The starting design was a nanobody of 121 residues, set against a GNAT superfamily N-acetyltransferase from Niveibacterium. Nothing here was measured at the bench: every structure and outcome is a computed prediction. Residues are numbered sequentially along each chain, without an antibody numbering scheme.

Target sequence: MLHIRLMTPGDLDPVFDLQCRAHTPDYHESRAALASRFERGRQSCFVAELGHRAVAYLLAHPWAGPPPILHHALPKLVMPDHLFLHDLAVLPEARGAGAAAALISALEKHCRRAGFGEIRLVALVDAVSFWQRRGWKPLGGVTLDRSYGVGARLKTRAVGG

Starting nanobody: QVQLVESGGGLVQAGGSLRLSCAASGFTLSDYNPYWYRQAPGKEREWVAAIFPLDGITRYADSVKGRFTISRDNAKNTVYLQMNSLKPEDTAVYYCNVEDFKNYVNSPEYWGQGTQVTVSA

In silico complex, binder last:
Amino acid sequence: MLHIRLMTPGDLDPVFDLQCRAHTPDYHESRAALASRFERGRQSCFVAELGHRAVAYLLAHPWAGPPPILHHALPKLVMPDHLFLHDLAVLPEARGAGAAAALISALEKHCRRAGFGEIRLVALVDAVSFWQRRGWKPLGGVTLDRSYGVGARLKTRAVGG
Amino acid sequence: QVQLVESGGGLVQAGGSLRLSCAASGFTLSDYNPYWYRQAPGKEREWVAAIFPLDGITRYADSVKGRFTISRDNAKNTVYLQMNSLKPEDTAVYYCNVEDFKNYVNSPEYWGQGTQVTVSA
Repeated sequence: MLHIRLMTPGDLDPVFDLQCRAHTPDYHESRAALASRFERGRQSCFVAELGHRAVAYLLAHPWAGPPPILHHALPKLVMPDHLFLHDLAVLPEARGAGAAAALISALEKHCRRAGFGEIRLVALVDAVSFWQRRGWKPLGGVTLDRSYGVGARLKTRAVGG
Repeated sequence: QVQLVESGGGLVQAGGSLRLSCAASGFTLSDYNPYWYRQAPGKEREWVAAIFPLDGITRYADSVKGRFTISRDNAKNTVYLQMNSLKPEDTAVYYCNVEDFKNYVNSPEYWGQGTQVTVSA
């Protein structure tokens, strides 16, 4: 019943609405900011469906250097060397159905097939343990932009392949 | 029937070039991410190159970067690997692989039978 598929341009409006329902207002990004990341990561953004309804999404894109500034459109990319997981959101009523794990698994497959060795993300203070349990480890030596908030931590996970 | 057929392999001296082709039949290549892998005797199969059409990105293993170029021709339904400045270490069976990027999880991927490349010193 749970289906994972590649995100399409037609999903941007549903994903924008889903973001508003799944995240607190401080982390609601404009449609343009979300679209910028989708366009960069056309091969690495996924939707989870239950009964043909979108209930979760994962936005990730090729990247290089420090994490991008939240809420801003992405600048031009020069020679990416990892995937950056920007956002993972699951509707409250769909939590516990395994959507997050399935979305992460799809991203890991793409990471391997694209020859990237790692997936990086910024764990917000309330999500640090969530990502630690899934094997993401601290990546030090980087000062995060203030848009991520106090207590956010840059994390990485090696993906073999 | 769905099929991938590699060709263009052979024996070449170090420093030389070869162009591998992978002809697809039974499906439309533009709906897929094409890949090249290789397997040397006694070694595990290794990833060589990929195209991600939706991102417009090509990716290469460090060992071939700058020497190999993956490309495709949708009109001919064919993927290519241009291999320049070949080294004895490039000796392997080269495999074409494609993966459907539009469909749901567990969509099939397809593999060719492989073409031998031998680079003599």

The nanobody sat over a target helix, surrounding its Arg113. From the binder, Tyr35 packed against that arginine, Tyr37 and Asn97 hydrogen-bonded to it, Trp47 bonded to its backbone, and Glu99 and Glu109 formed salt bridges with it. CDR2 stretched from the target's loop at Arg42 and Gln43 to the end of the helix, while CDR3 reached a target strand at Ile4.

The first variant was Glu99Gly, in CDR3, where the glutamate had paired with the target's Lys109 and Arg113. It was predicted to bind far more weakly, and no reliable pose emerged. Glycine has neither charge nor reach, so the likely cause was the loss of those salt bridges, perhaps compounded by a floppier loop.

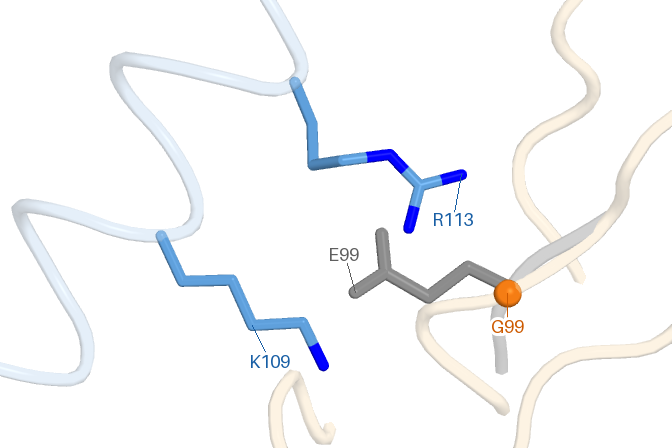
Glu99Gly beside the target's Lys109 and Arg113, with the old side chain in gray, the new residue in orange and target residues in blue. Each close-up shows one of several predicted models, with close polar atoms joined by dashes; a bond that most other predictions lack is treated as absent in the text.

Asn33Tyr/Tyr35Thr changed CDR1, where Asn33 had hydrogen-bonded to the target's Gln43 and Tyr35 had lain against Arg113. The variant performed about as well as the start in silico. The new Tyr33 packed on the target's His110 and Arg113, and Thr35 hydrogen-bonded to Arg113, while the binder's Tyr37 and Asp55 lost hydrogen bonds. One ring may have stood in for the other. Neither substitution was kept.

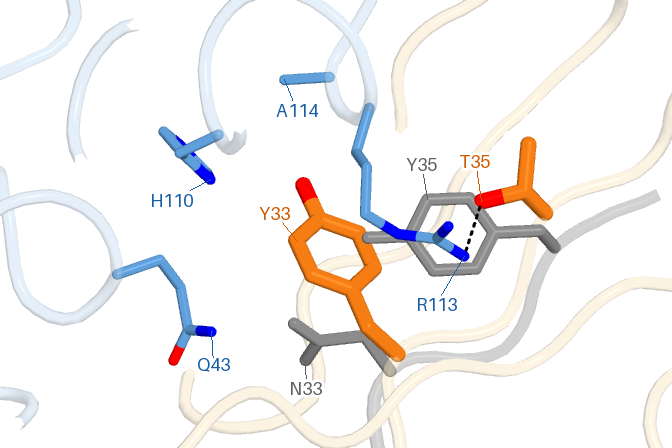
Asn33Tyr/Tyr35Thr with the target's Gln43, His110, Arg113 and Ala114.

Phe101Gln/Lys102Ala/Tyr104Val/Ser107Asn reworked CDR3. Phe101 had packed on the target's Gln43 and Tyr104 had grazed Ile4, while the other two had no lasting contact. This variant was predicted to bind better and became the best design so far. Val104 now nestled against the target's Ile4, Arg5, Leu6 and Phe46, whereas the other new residues made only glancing contacts. A compact hydrophobic side chain plausibly fitted these strands better than tyrosine, though the four substitutions cannot be credited separately.

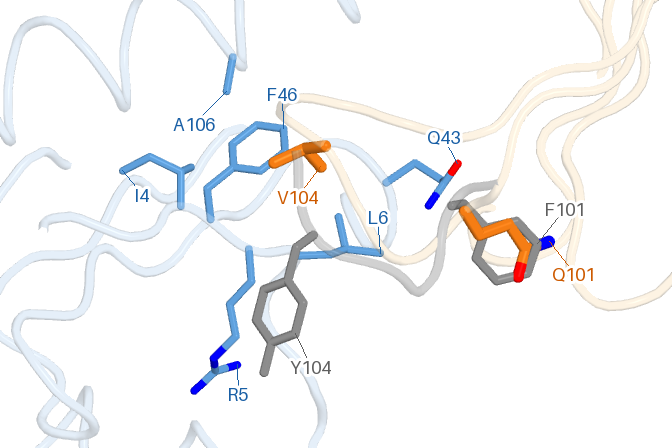
Tyr104Val and Phe101Gln near the target's Ile4, Arg5, Leu6, Gln43 and Phe46.

Tyr35Trp/Phe52Pro/Val105Ser/Asn107Ser was built on that design. Tyr35 had rested on the target's Arg113, Phe52 on Gln43, His110 and Ala114, and Val105 on Ile4; Asn107 had just brushed Lys109. The variant underperformed badly in silico and could not be placed with confidence. Proline would remove a broad packing surface and constrain CDR2, and tryptophan might crowd the arginine, but the blame could not be assigned.

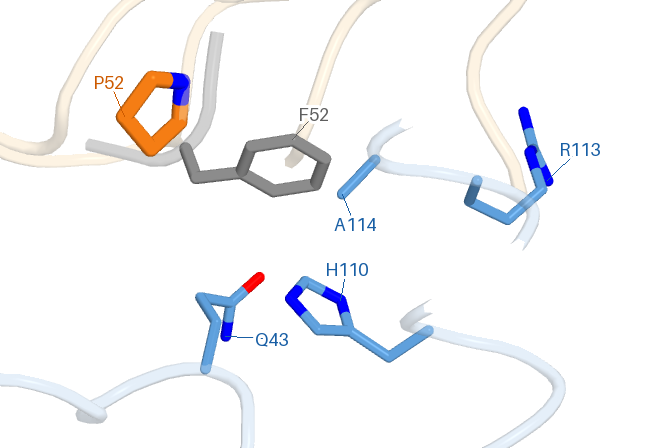
Phe52Pro with the target's Gln43, His110, Arg113 and Ala114.

Phe52Met altered only the CDR2 ring lying between the target's Gln43 loop and the helix at His110 and Ala114. Predicted binding was much worse, with no dependable pose. Methionine is also hydrophobic, so greasiness alone seemed insufficient: the site probably favored a flat, rigid ring over a flexible chain.

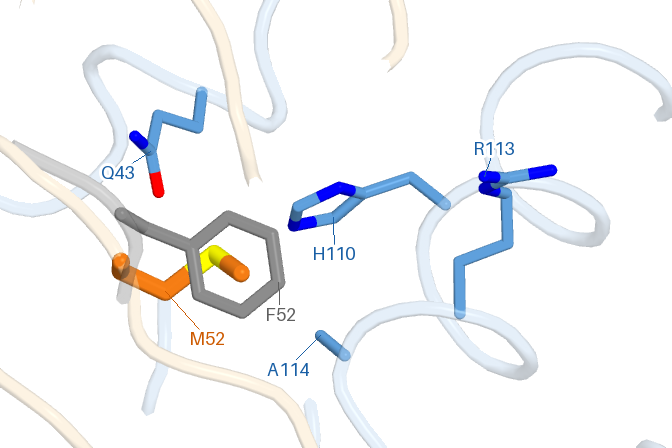
Phe52Met between the target's Gln43 and its His110, Arg113 and Ala114.

Val105Asp put a charge in CDR3 where valine had packed on the target's Ile4. It outperformed the best design so far in silico and took its place. The aspartate still packed on Ile4, now lay against His3 as well, and hydrogen-bonded to His3 and the Ile4 backbone. Elsewhere, the binder's Asn107 gained a hydrogen bond to the target's Lys109, and Val104 slipped off Leu6. The strand evidently offered polar partners that a short carboxylate could use and valine could not, which likely explains the gain.

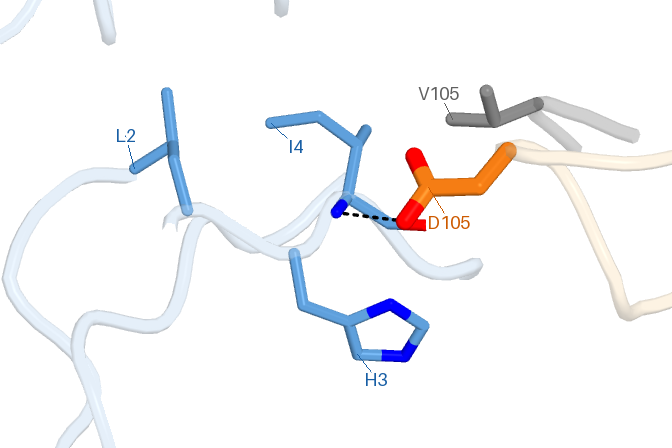
Val105Asp alongside the target's Leu2, His3 and Ile4.

Next came Tyr35Arg/Asp55Trp/Ile57Val/Asp105Asn. Tyr35 had covered the target's Arg113, Asp55 had bonded to the backbone of Arg42 and Gln43, Ile57 had skimmed Pro62 and Pro80, and Asp105 had held His3 and Ile4. The combination was predicted to bind far more weakly and yielded no trustworthy complex. An arginine facing the target's arginine could be repulsive, and tryptophan might be too bulky against the loop, although neither was tested alone.

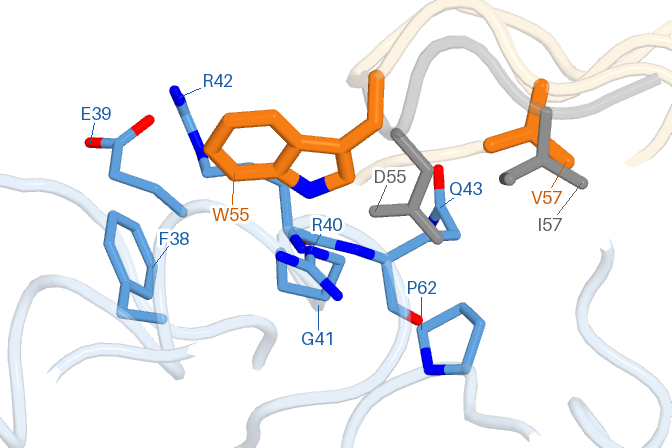
Asp55Trp and Ile57Val near the target's Gly41, Arg42, Gln43 and Pro62.

Leu54Met/Arg59Tyr stayed within CDR2. Leu54 had leaned on the target's Arg42, and Arg59 had packed on Ala114 and Phe116 while hydrogen-bonding to the backbone of Ala114 and Gly115. In silico the pair underperformed by a wide margin, leaving the pose uncertain. Arginine is well suited to the free carbonyls at the end of a helix, and tyrosine probably could not reproduce those bonds, though the methionine may have contributed too.

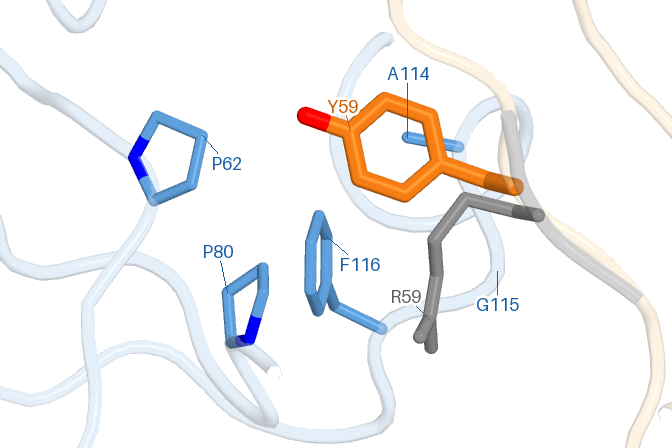
Arg59Tyr with the target's Pro62, Pro80, Ala114, Gly115 and Phe116.

Leu54Gly/Ile57Leu/Val104Lys/Asp105Tyr involved CDR2 and CDR3. Leu54 had contacted the target's Arg42, Ile57 had lightly met Pro62 and Pro80, Val104 had sat among Ile4, Arg5, Phe46 and Ala106, and Asp105 had bonded to His3 and Ile4. This variant was predicted to bind much worse, and no convincing arrangement was found. Putting a lysine in a largely hydrophobic patch while removing the neighboring carboxylate could have undone the hold on the strand.

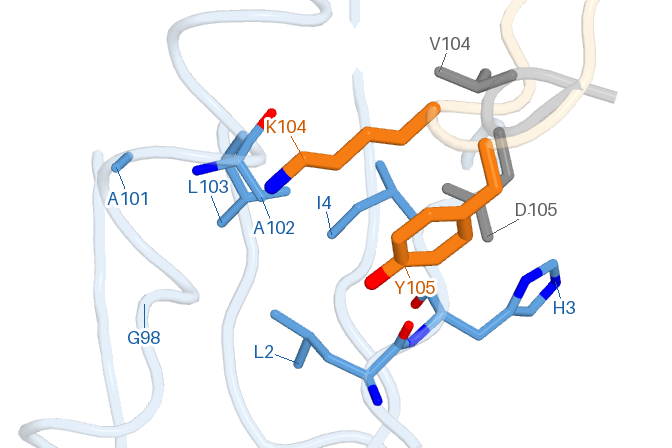
Val104Lys and Asp105Tyr near the target's Leu2, His3 and Ile4.

Leu54Lys/Asp55Asn/Val104Ile/Asp105Gly replaced the binder's pair on the target's Gly41 to Gln43 loop and its pair on the strand around Ile4. It fell far below the best design so far in silico, without a settled pose. The substitutions added a positive charge and removed a negative one near the target's Arg42, and left position 105 with no side chain for hydrogen bonding. Either could have been costly.

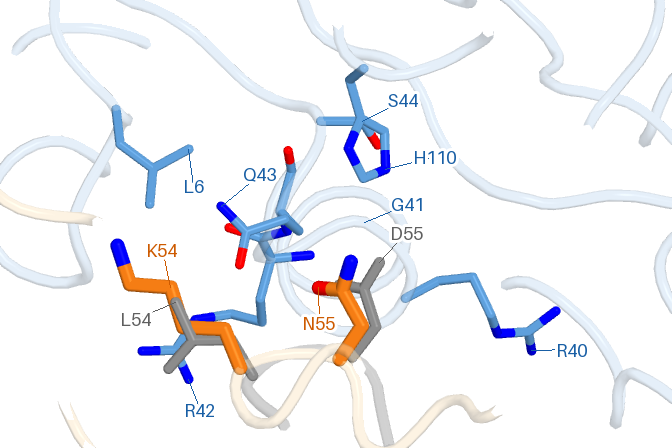
Asp55Asn and Leu54Lys beside the target's Arg40, Gly41, Arg42 and Gln43.

Arg59Tyr/Glu99Tyr exchanged two charged residues for aromatics. Arg59 had bonded to the target's backbone at Ala114 and Gly115, and Glu99 had paired with Lys109 and Arg113. Binding was predicted to be far weaker. The nanobody adopted a different pose, with Tyr59 on the target's Pro9 and Tyr99 against Arg31, Ala32 and Ala35. These new contacts probably reflected the loss of the polar anchors at the original site, rather than a useful alternative.

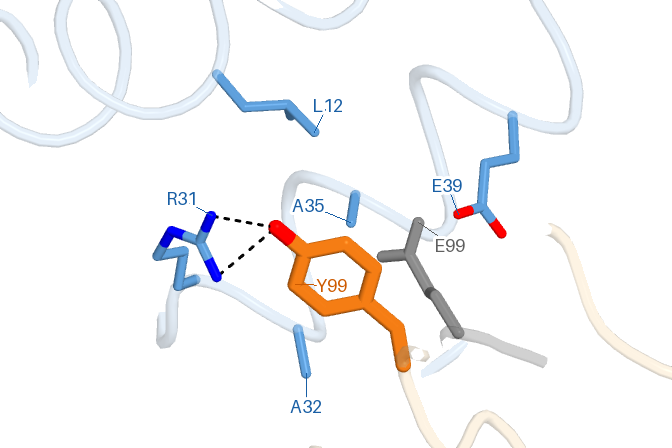
Glu99Tyr with the target's Arg31, Ala32 and Ala35.

In Ala50Tyr/Ile57Phe/Gln101Thr/Asp105His, Ala50 had been only marginally in contact with the target's Arg113, as had Ile57 with Pro62 and Pro80. Gln101 had made a backbone hydrogen bond to Gln43, and Asp105 had engaged His3 and Ile4. The variant underperformed severely in silico, and its position on the target was unresolved. Light contact need not mean spare room, so the added rings may have crowded the interface, and histidine may have been a poor stand-in for the carboxylate.

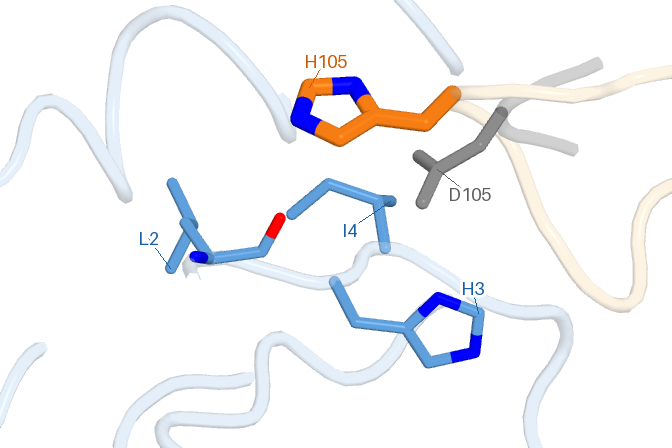
Asp105His next to the target's Leu2, His3 and Ile4.

Phe52Leu/Ala102Arg/Asp105Trp/Glu109Asp followed. Phe52 had packed on the target's Gln43, His110 and Ala114, Ala102 had grazed Arg5 and Leu6, Asp105 had bonded to His3 and Ile4, and the binder's Glu109 had formed a salt bridge with Arg113. The prediction was for much worse binding, with no credible pose. Losing the ring at 52 might have sufficed, as it had with methionine, and a shorter acid at 109 may also have struggled to reach the arginine.

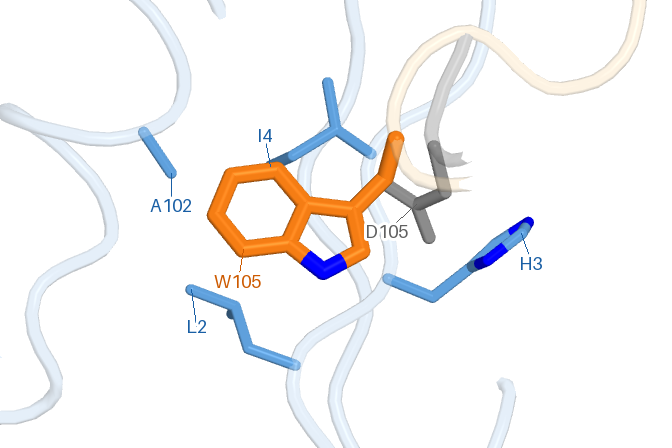
Asp105Trp by the target's Leu2, His3, Ile4 and Ala102.

Tyr35Thr then returned on its own, removing the CDR1 ring that lay against the target's Arg113. It was predicted to bind far more weakly. Thr35 hydrogen-bonded to the arginine, but the binder's Tyr37 no longer did, and a new backbone bond between Val104 and the target's Ile4 did not compensate. The earlier variant with this threonine had held level while also carrying Tyr33. That suggests Arg113 needed an aromatic neighbor from one position or the other, although the two variants also differed in CDR3.

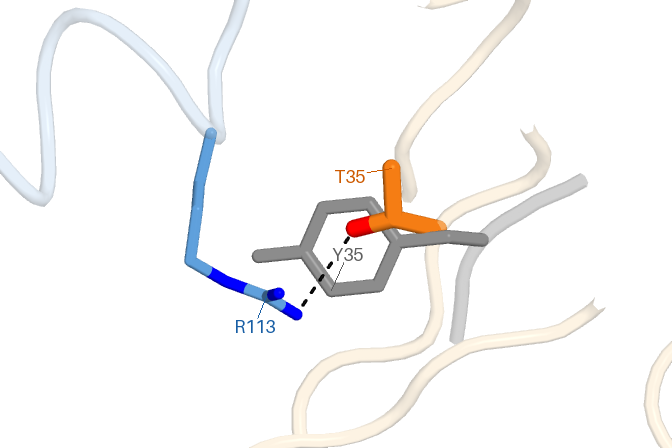
Tyr35Thr against the target's Arg113.

Asp100Glu/Gln101Tyr changed a CDR3 residue with no persistent target contact and its neighbor, which had a backbone hydrogen bond to the target's Gln43. Predicted binding was essentially unchanged. Glu100 stayed unengaged, Tyr101 packed on the target's Leu6, and the binder's Val104 and Asp105 gained backbone bonds with Ile4, while Asp55 lost contact with Gly41 and Asn107 with Lys109. Gains and losses apparently balanced, and the pair was not carried forward.

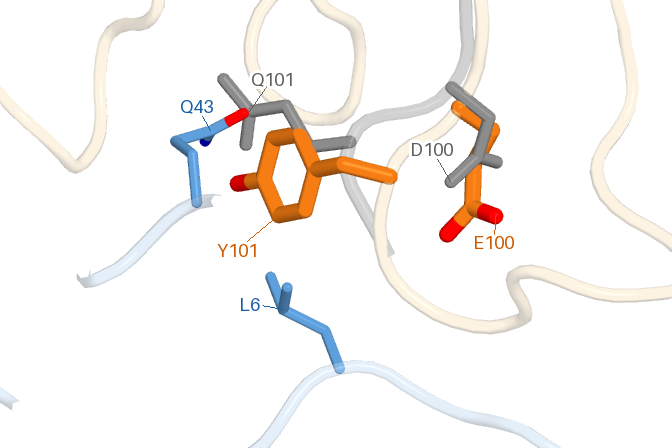
Gln101Tyr and Asp100Glu near the target's Leu6 and Gln43.

Asn33His replaced the CDR1 amide that hydrogen-bonded to the target's Gln43. It underperformed heavily in silico, and no pose could be trusted. The earlier tyrosine here had been tolerated, so neither added size nor the loss of this bond is a complete explanation. That tyrosine came with a small Thr35, however, and a ring at 33 may fit poorly while Tyr35 remains.

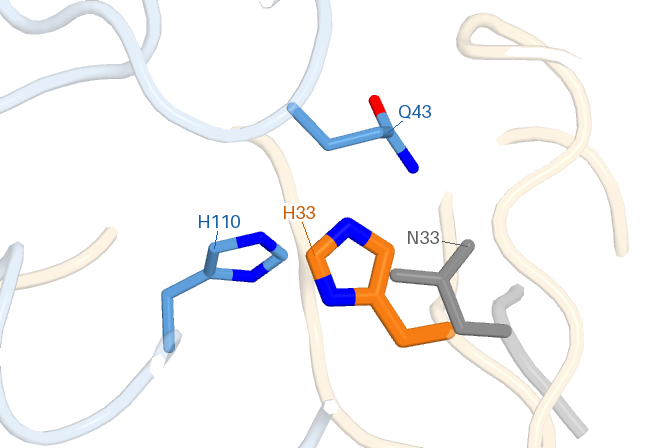
Asn33His with the target's Gln43 and His110.

Ile57Leu/Asn107Ala changed a CDR2 residue at the fringe of the target's Pro62 and Pro80, and a CDR3 residue hydrogen-bonded to Lys109. The pair was predicted to bind more tightly and became the best design so far. Leu57 packed on the target's Phe116, while Ala107 made no regular contact. Leucine branches farther from the backbone, which may have helped it reach the ring, and the bond to Lys109 appeared dispensable. Neither substitution was isolated, and the same leucine had earlier been part of a variant that fared poorly.

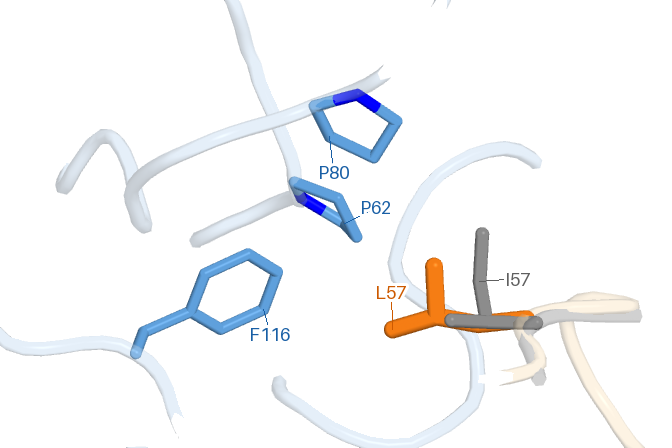
Ile57Leu among the target's Pro62, Pro80 and Phe116.

Phe52Asn/Asp55Thr altered the CDR2 ring on the target's Gln43, His110 and Ala114, and the aspartate packed along Gly41 to Gln43. This variant was predicted to bind far worse and had no well-defined pose. A small polar amide would leave the ring's space unfilled, consistent with the other replacements at 52, though the threonine's share remained unknown.

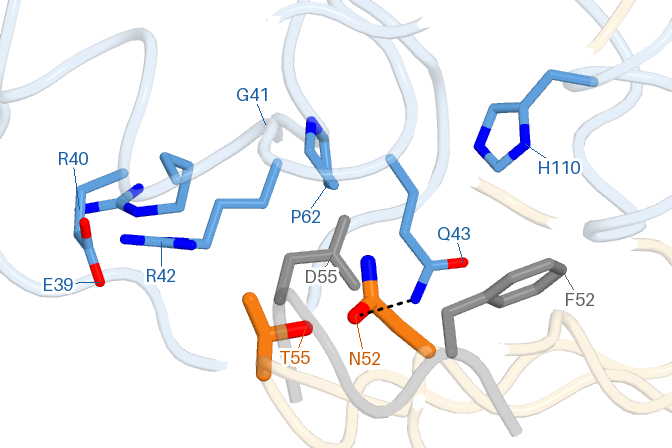
Phe52Asn and Asp55Thr with the target's Gly41, Arg42, Gln43 and His110.

The best design overall therefore carried Ile57Leu/Phe101Gln/Lys102Ala/Tyr104Val/Val105Asp/Ser107Ala. It far outperformed the start in silico, with a confidently predicted interface that kept the network around the target's Arg113 and included a backbone hydrogen bond from the binder's Ala102 to the target's Leu6.

Final nanobody: QVQLVESGGGLVQAGGSLRLSCAASGFTLSDYNPYWYRQAPGKEREWVAAIFPLDGLTRYADSVKGRFTISRDNAKNTVYLQMNSLKPEDTAVYYCNVEDQANVDNAPEYWGQGTQVTVSA

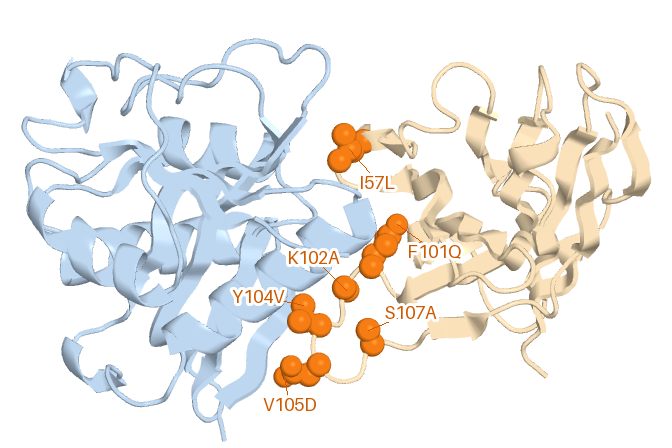
The whole final complex, with the target in pale blue, the binder in pale orange and the side chains that differ from the start as orange spheres.

For this target, the predictions favored a binder that surrounds Arg113 with an aromatic ring, hydrogen-bonding partners and acids. Tyr35 and Glu99 were the best supported by single substitutions, with Tyr37, Trp47, Asn97 and Glu109 completing the network. They also favored Phe52 between the target's loop and helix, Asn33 facing Gln43 and, on less direct evidence, Arg59 at the helix end and Leu54 and Asp55 along the loop. The gains came with a compact hydrophobe at binder position 104, an aspartate at 105 for the target's His3 and Ile4, and a leucine at 57 against Phe116. Binder positions 100, 101 and 107 looked more forgiving. The predictions argued against removing the acid at 99, using a nonaromatic residue at 52, or leaving Arg113 without a ring beside it, and they gave no support to adding positive charge opposite this arginine-rich surface.